Interviewer: The target is a DUF86 domain-containing protein from Sphingomonadales: MSTEREALRLHDIVENIERIESYLAGYDFAAFERDGKTIDAVERCLQRITEAAIKIGAERMAEISPRTPADAVRGLGNRLRHEYDMLDLPTLWRTARESLPDLREDCLKALG

The starting antibody Fv, numbered sequentially along each chain, is: VH: EVQLVQSGAEVKKPGASVKVSCKASGYTFTSYQTYWVRQAPGQGLEWIGEIANNNGKTNFNEKFKSRATLTVDTSTSTAYLELSSLRSEDTAVYYCARDGTTDYWGQGTLVTVSS VL: DIQMTQSPSSLSASVGDRVTITCKASQNILGLLAWFQQKPGKAPKGLIRSGNTLQSGVPSRFSGSGSGTDFTLTISSLQPEDFATYYCQQRMSIPFTFGQGTKVEIK

Predicted structure:
Amino acid sequence: MSTEREALRLHDIVENIERIESYLAGYDFAAFERDGKTIDAVERCLQRITEAAIKIGAERMAEISPRTPADAVRGLGNRLRHEYDMLDLPTLWRTARESLPDLREDCLKALG
Amino acid sequence: EVQLVQSGAEVKKPGASVKVSCKASGYTFTSYQTYWVRQAPGQGLEWIGEIANNNGKTNFNEKFKSRATLTVDTSTSTAYLELSSLRSEDTAVYYCARDGTTDYWGQGTLVTVSS
Amino acid sequence: DIQMTQSPSSLSASVGDRVTITCKASQNILGLLAWFQQKPGKAPKGLIRSGNTLQSGVPSRFSGSGSGTDFTLTISSLQPEDFATYYCQQRMSIPFTFGQGTKVEIK
């Protein structure tokens, strides 16, 4: 993947993380669990993040963000695409609240 | 490295207000939330509230909601806790913290409320 | 509010011992539990998130387990630097309450 195409995918990741942060501001898990509209919005943003990380590739993502390996992100994205009726809301919430802020920072560092 | 550096100790009279600062460095401030915890002498930890650093949206422990104000200044990467109508039971060390996959904490600010 | 109850309140142990601390929530918290270590005069330090996930820089002798309402922090081989007070915290529902703490003393 060219440096220019990688930068586009990193920007996609950052922008969708920022959307999730905006959506979840002021939430706890109990409020999130009851808000199907916000769940759907977060889920969609995670799908976009996962798609961008897959296009960058697992080896390169492990270099960019070793604390959020691409395999883990890719596995979550596959579950979201194939098993919508079987959502694991605690895992979705933990990914969004605990992992994505670090991923955003690592992607920004890679962008320079 | 991630650091949160808090303002110095304060001595206050009952009924006054205090404002504690928490200056963040070593990370993108607007990517994270800042939360506040206090610890009275010899006692456990009590969660006060949190603020989203990107837009100022807050959540509070109901116990503090009427007296606590949380703010951020993104231009200086600094979070603030203001607690008004102080009482002697507000004597505590006040901590700021950043969440994420790793929690990072400020060094604490002792606020003493005495007549 | 979700109440968090730790057991024991304190314990004494020798270097090399296996130490377990339990934390019970008043309702199901779906694994949204953190563990913290606090040494005297210092800020707390994060150990575990999400019930069982080690935070960065935490030694592998620390582990978390449990689900639902019952959670355990384990130190597999106690070291001199592990003398501290340990707190659990639920992160499911505001206010994000802590347990009362467990003081670990080295014999």

Designer: Every structure and outcome here comes from prediction, with no binding measured.

Interviewer: With H: and L: marking the antibody's heavy and light chains, and target residues unprefixed, take L:L32→W with L:S93→H. The leucine packs against F29, W93 and R94, while the serine grazes D28 and A30. Which is predicted to bind more tightly, variant or starting design?

Designer: The starting design, by far. The variant has no reliable pose. Tryptophan may crowd the leucine's space, but the histidine could also be responsible.

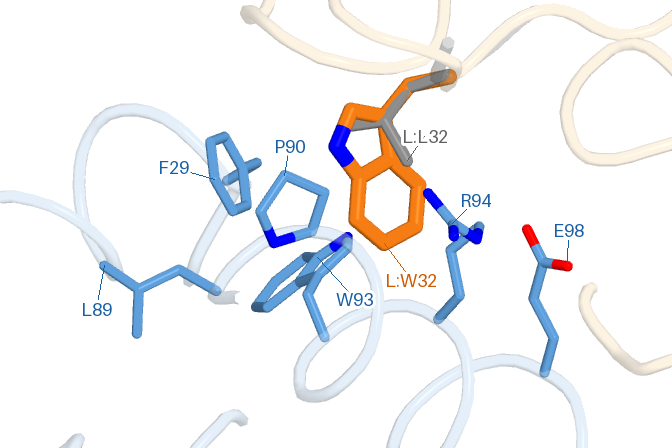
L:L32→W near F29, W93 and R94, overlaid on the earlier pose, with the old side chain gray, the new orange and target residues blue. Throughout, dashed lines are the polar contacts of just the one model drawn; only those that persist from model to model count as bonds in the text.

Interviewer: H:E50 lightly touches Y27 and R97. What is the net effect of H:E50→D?

Designer: A large predicted loss. Aspartate keeps the charge but makes no consistent target contact, suggesting that glutamate's extra reach matters.

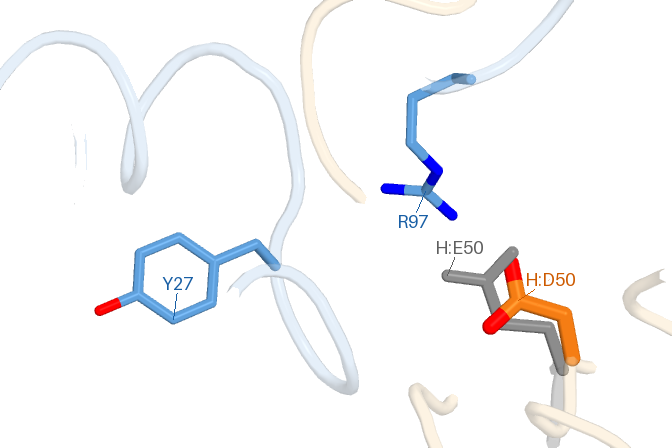
H:E50→D with Y27 and R97.

Interviewer: L:S50 rests against R94 and hydrogen-bonds to E98. How would you rate L:S50→K?

Designer: Most likely very harmful, as the prediction settles on no dependable pose. Although E98 could offer a partner, lysine's positive charge may sit badly beside R94.

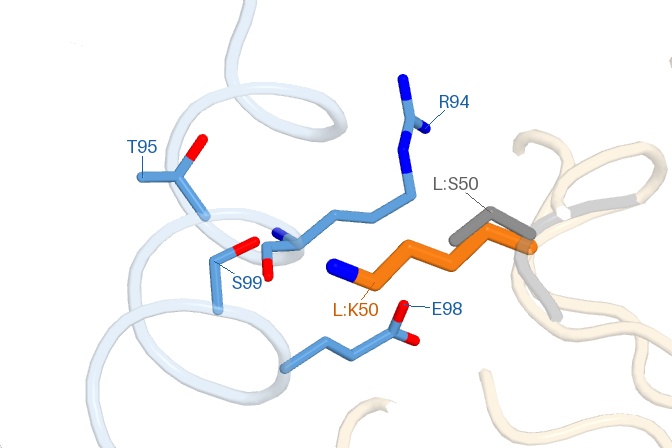
L:S50→K near R94 and E98, overlaid on the earlier pose.

Interviewer: Now H:Y32→L with L:S50→N, changing that serine again. The tyrosine packs on P101 and D102 and hydrogen-bonds to D102 and E105. Is this likely to be stickier?

Designer: No, it is predicted to be much less sticky, and its placement is uncertain. Leucine cannot reproduce the tyrosine's hydrogen bonds, a plausible cost that I cannot separate from the asparagine's effect.

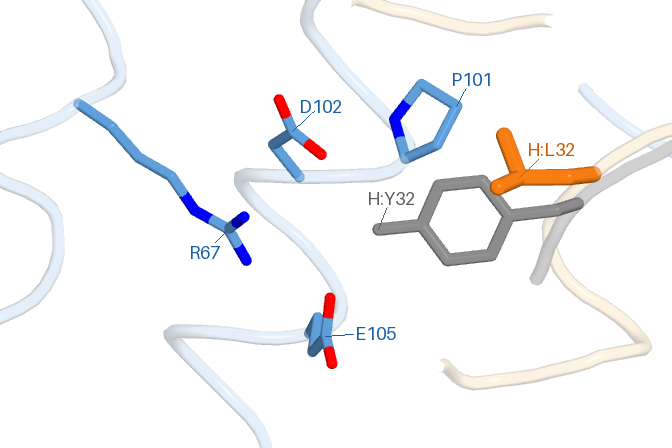
H:Y32→L with P101, D102 and E105.

Interviewer: H:K57 lies against A25, and L:G31 has no steady contact. With H:K57→P and L:G31→D, should we expect improvement?

Designer: Yes, improvement is expected, and this becomes the best design so far. Proline packs on A25 and G26, and aspartate forms a salt bridge with R94. Together they apparently outweigh losing L:L32's packing on W93 and R94 and L:S50's hydrogen bond to E98.

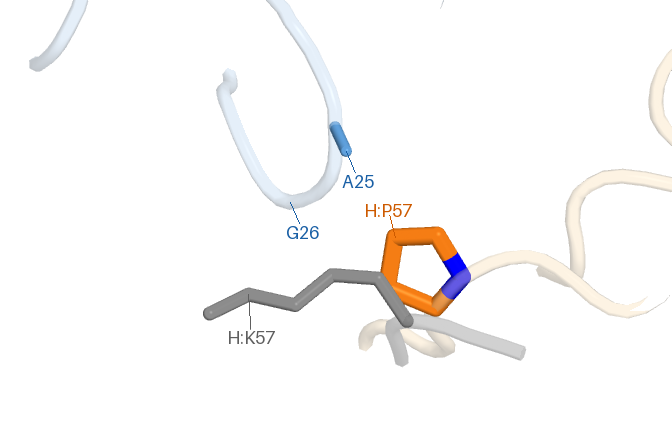
H:K57→P with A25 and G26.

Interviewer: Next come H:Q33→Y and L:D31→G. The glutamine hydrogen-bonds to R97, and the aspartate pairs with R94. Would binding suffer?

Designer: Yes, predicted binding suffers badly, with no trustworthy pose. Glycine gives up the salt bridge, but the starting design docks with glycine there, so I also suspect the bulky tyrosine near R97.

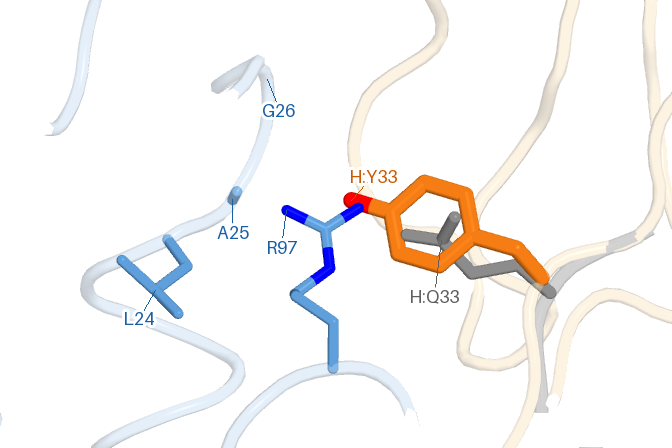
H:Q33→Y near G26 and R97, overlaid on the earlier pose.

Interviewer: Consider L:D31→V with L:S93→Y, replacing R94's partner and the serine that brushes D28 and A30. Does this variant or the best design so far bind more tightly?

Designer: The best design so far, by a wide predicted margin. Tyrosine packs on A30 and L:S50 regains its hydrogen bond to E98, but valine only grazes R94. Losing the charge pair is a likely contributor.

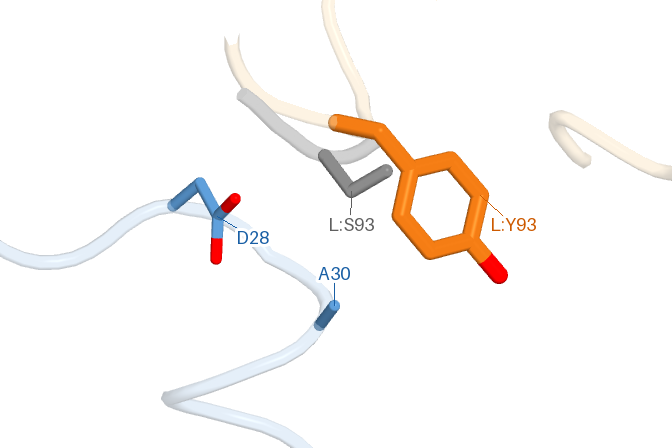
L:S93→Y with D28 and A30.

Interviewer: What is the net effect of H:Y32→T with L:D31→L, at the positions contacting P101, D102 and E105, and R94, respectively?

Designer: A large computed loss, without a convincing pose. Threonine probably lacks the tyrosine's reach, and leucine offers R94 no opposite charge. Either could be responsible.

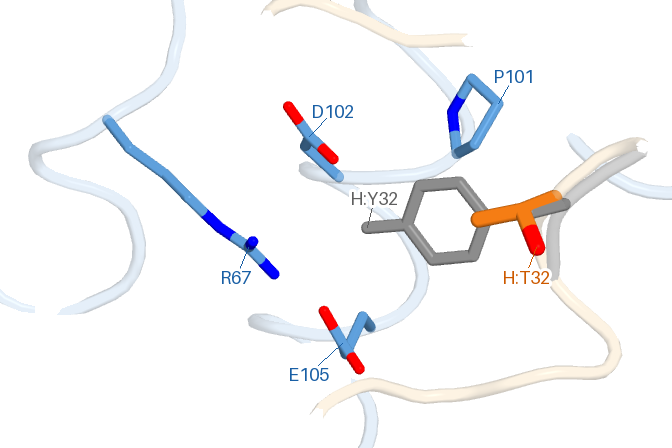
H:Y32→T near P101, D102 and E105, overlaid on the earlier pose.

Interviewer: H:N54 makes only slight contact with E21. How do you rate H:N54→R?

Designer: Strongly beneficial in the prediction, so we carry it forward. Arginine forms a salt bridge with E21, packs on E18 and E21, and hydrogen-bonds to E18's backbone. H:T30 also gains a backbone hydrogen bond to R104. Reaching this acidic patch seems to outweigh having R104's like charge nearby.

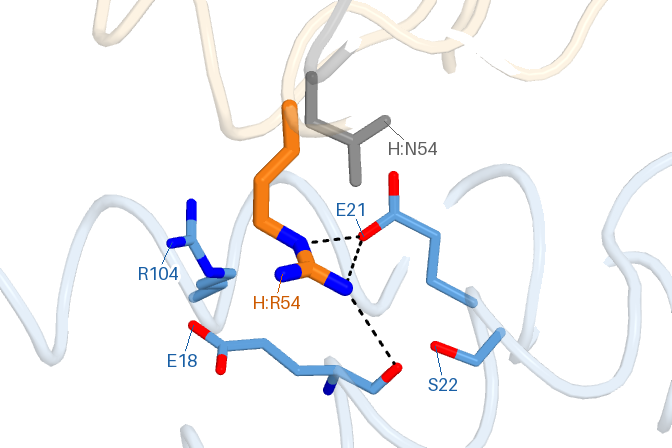
H:N54→R with E18, E21 and R104.

Interviewer: Now H:T28→I, H:T101→K and L:M92→A. H:T28 packs on and hydrogen-bonds to E105. H:T101 packs on E98 and hydrogen-bonds to D102. L:M92 lies against F29 and makes backbone hydrogen bonds with F29 and A30. Is the combination stickier?

Designer: Yes, it is predicted to be stickier, and becomes the best design so far. Isoleucine keeps the backbone bond to E105 and extends its packing to L108 and K109. Alanine loses the F29 packing but retains the backbone bonds, while lysine only skims the target. The added hydrophobic contact may explain the gain, though no mutation is isolated.

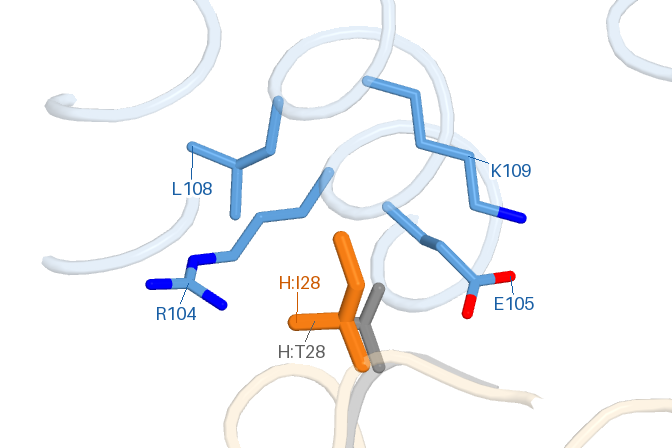
H:T28→I with E105, L108 and K109.

Interviewer: H:Y27 just brushes E105. Should we expect H:Y27→F to improve things?

Designer: No, expect no meaningful change, so tyrosine stays. Phenylalanine brushes E105 similarly, suggesting the hydroxyl contributes little. A salt bridge appears between H:E50 and R97 without shifting the outcome.

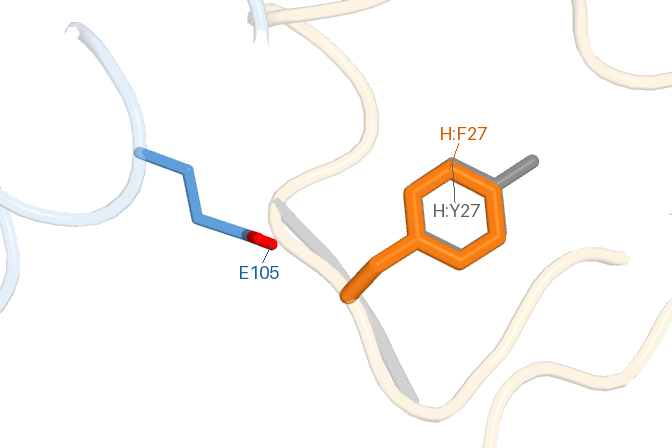
H:Y27→F with E105.

Interviewer: Take H:Y27→V, H:Y32→R and L:I94→F. H:Y27 grazes E105, and H:Y32 packs on P101 and E105 and hydrogen-bonds to D102 and E105. L:I94 packs on D28 and bonds to it through its backbone. Would binding suffer?

Designer: Yes, severely, by prediction. Arginine gains a salt bridge to D102 and phenylalanine adds packing on the target's Y27. However, valine makes no steady contact, and H:I28 loses its backbone bond to E105 and its packing on L108 and K109. The heavy-chain loop may have shifted, at a cost the new contacts cannot repay.

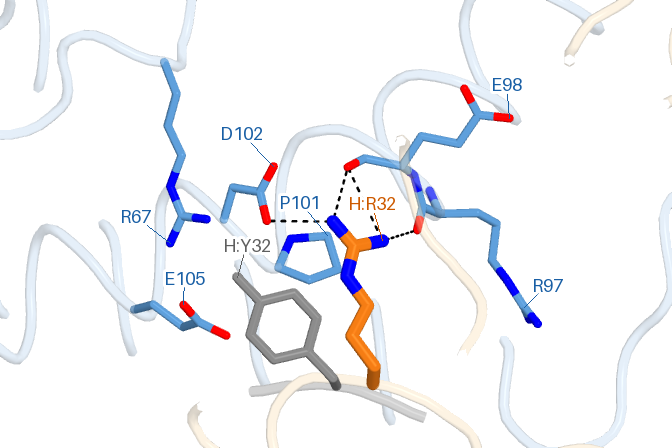
H:Y32→R with R97, E98, P101 and D102.

Interviewer: H:S31 hydrogen-bonds to R104 and packs on E105, while L:S50 now only skims R94 and E98. Which binds more tightly, the variant with H:S31→D and L:S50→T or the best design so far?

Designer: The prediction strongly favors the best design so far, and cannot place the variant with confidence. Aspartate might be repelled by E105 despite the neighboring R104, although threonine's part is unresolved.

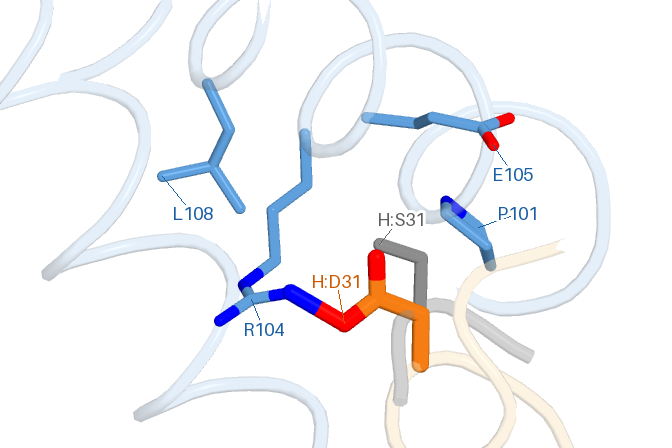
H:S31→D with R104 and E105.

Interviewer: At that same lightly engaged serine, what is the net effect of L:S50→Y alone?

Designer: Essentially none is predicted, and serine stays. Tyrosine packs on R94 and E98 and hydrogen-bonds to E98, so there is room for a large side chain. The contacts don't explain why it gains nothing.

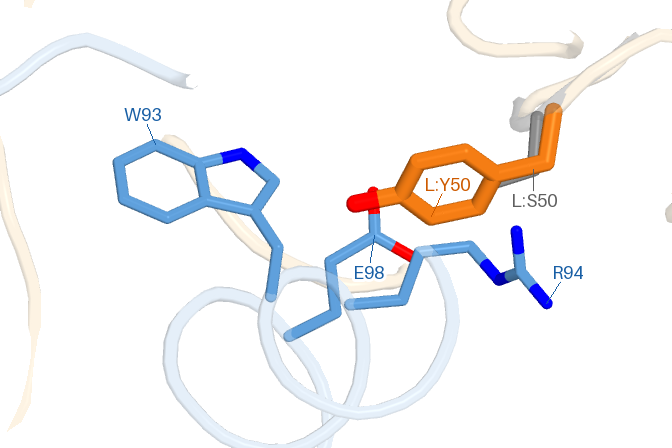
L:S50→Y with R94 and E98.

Interviewer: How do you rate H:Y27→D with H:Y32→H? The former tyrosine grazes E105, and the latter engages P101, D102 and E105.

Designer: Harmful, most likely, according to the prediction. Histidine keeps the P101 packing and the E105 hydrogen bond but loses the bond to D102, while aspartate puts negative charge near E105. Either might offset the new salt bridges from H:E50 and H:D99 to R97.

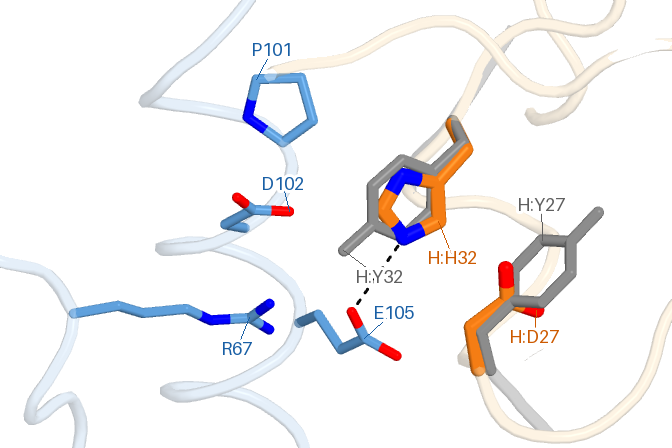
H:Y32→H and H:Y27→D with P101, D102 and E105.

Interviewer: Which design comes out best overall?

Designer: The one carrying H:T28→I, H:N54→R, H:K57→P, H:T101→K, L:G31→D and L:M92→A. It is predicted to bind far better than the start, with a confidently modelled interface: VH: EVQLVQSGAEVKKPGASVKVSCKASGYIFTSYQTYWVRQAPGQGLEWIGEIANRNGPTNFNEKFKSRATLTVDTSTSTAYLELSSLRSEDTAVYYCARDGKTDYWGQGTLVTVSS VL: DIQMTQSPSSLSASVGDRVTITCKASQNILDLLAWFQQKPGKAPKGLIRSGNTLQSGVPSRFSGSGSGTDFTLTISSLQPEDFATYYCQQRASIPFTFGQGTKVEIK

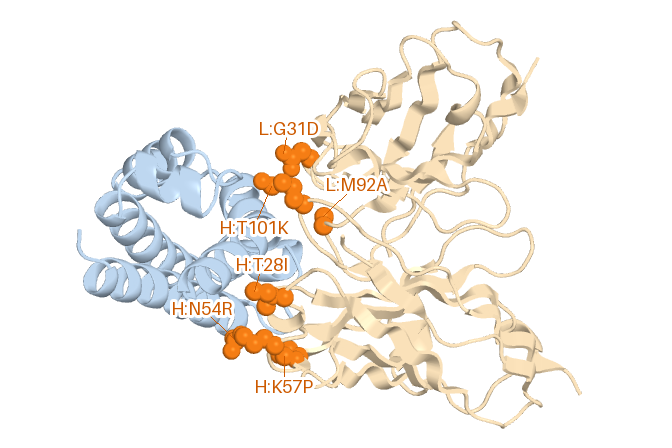
The final complex, with the target pale blue, the binder pale orange and side chains differing from the start as orange spheres.

Interviewer: What does this target want from a binder?

Designer: The predictions favor well-placed opposite charges: arginine at H:54 for E21, the clearest single gain, and aspartate at L:31 for R94, alongside L:R49 for E98. They favor tyrosine at H:32 for P101, D102 and E105, with neutral hydrogen-bonding neighbors, H:T30 and H:S31 for R104 and H:Q33 for R97.

Nonpolar packing comes from L:L30 and L:L32 around F29, H:P57 on A25, and H:I28 toward L108. At L:92 and L:94, backbone hydrogen bonds hold the target's D28 to A30 stretch.

The predictions argue against shortening H:E50 or putting lysine at L:50. Every variant replacing H:Y32 or L:D31 also fares worse, as do those with aspartate at H:27 or H:31 near E105, though all carry other mutations. Extra contacts alone do not ensure better predicted binding.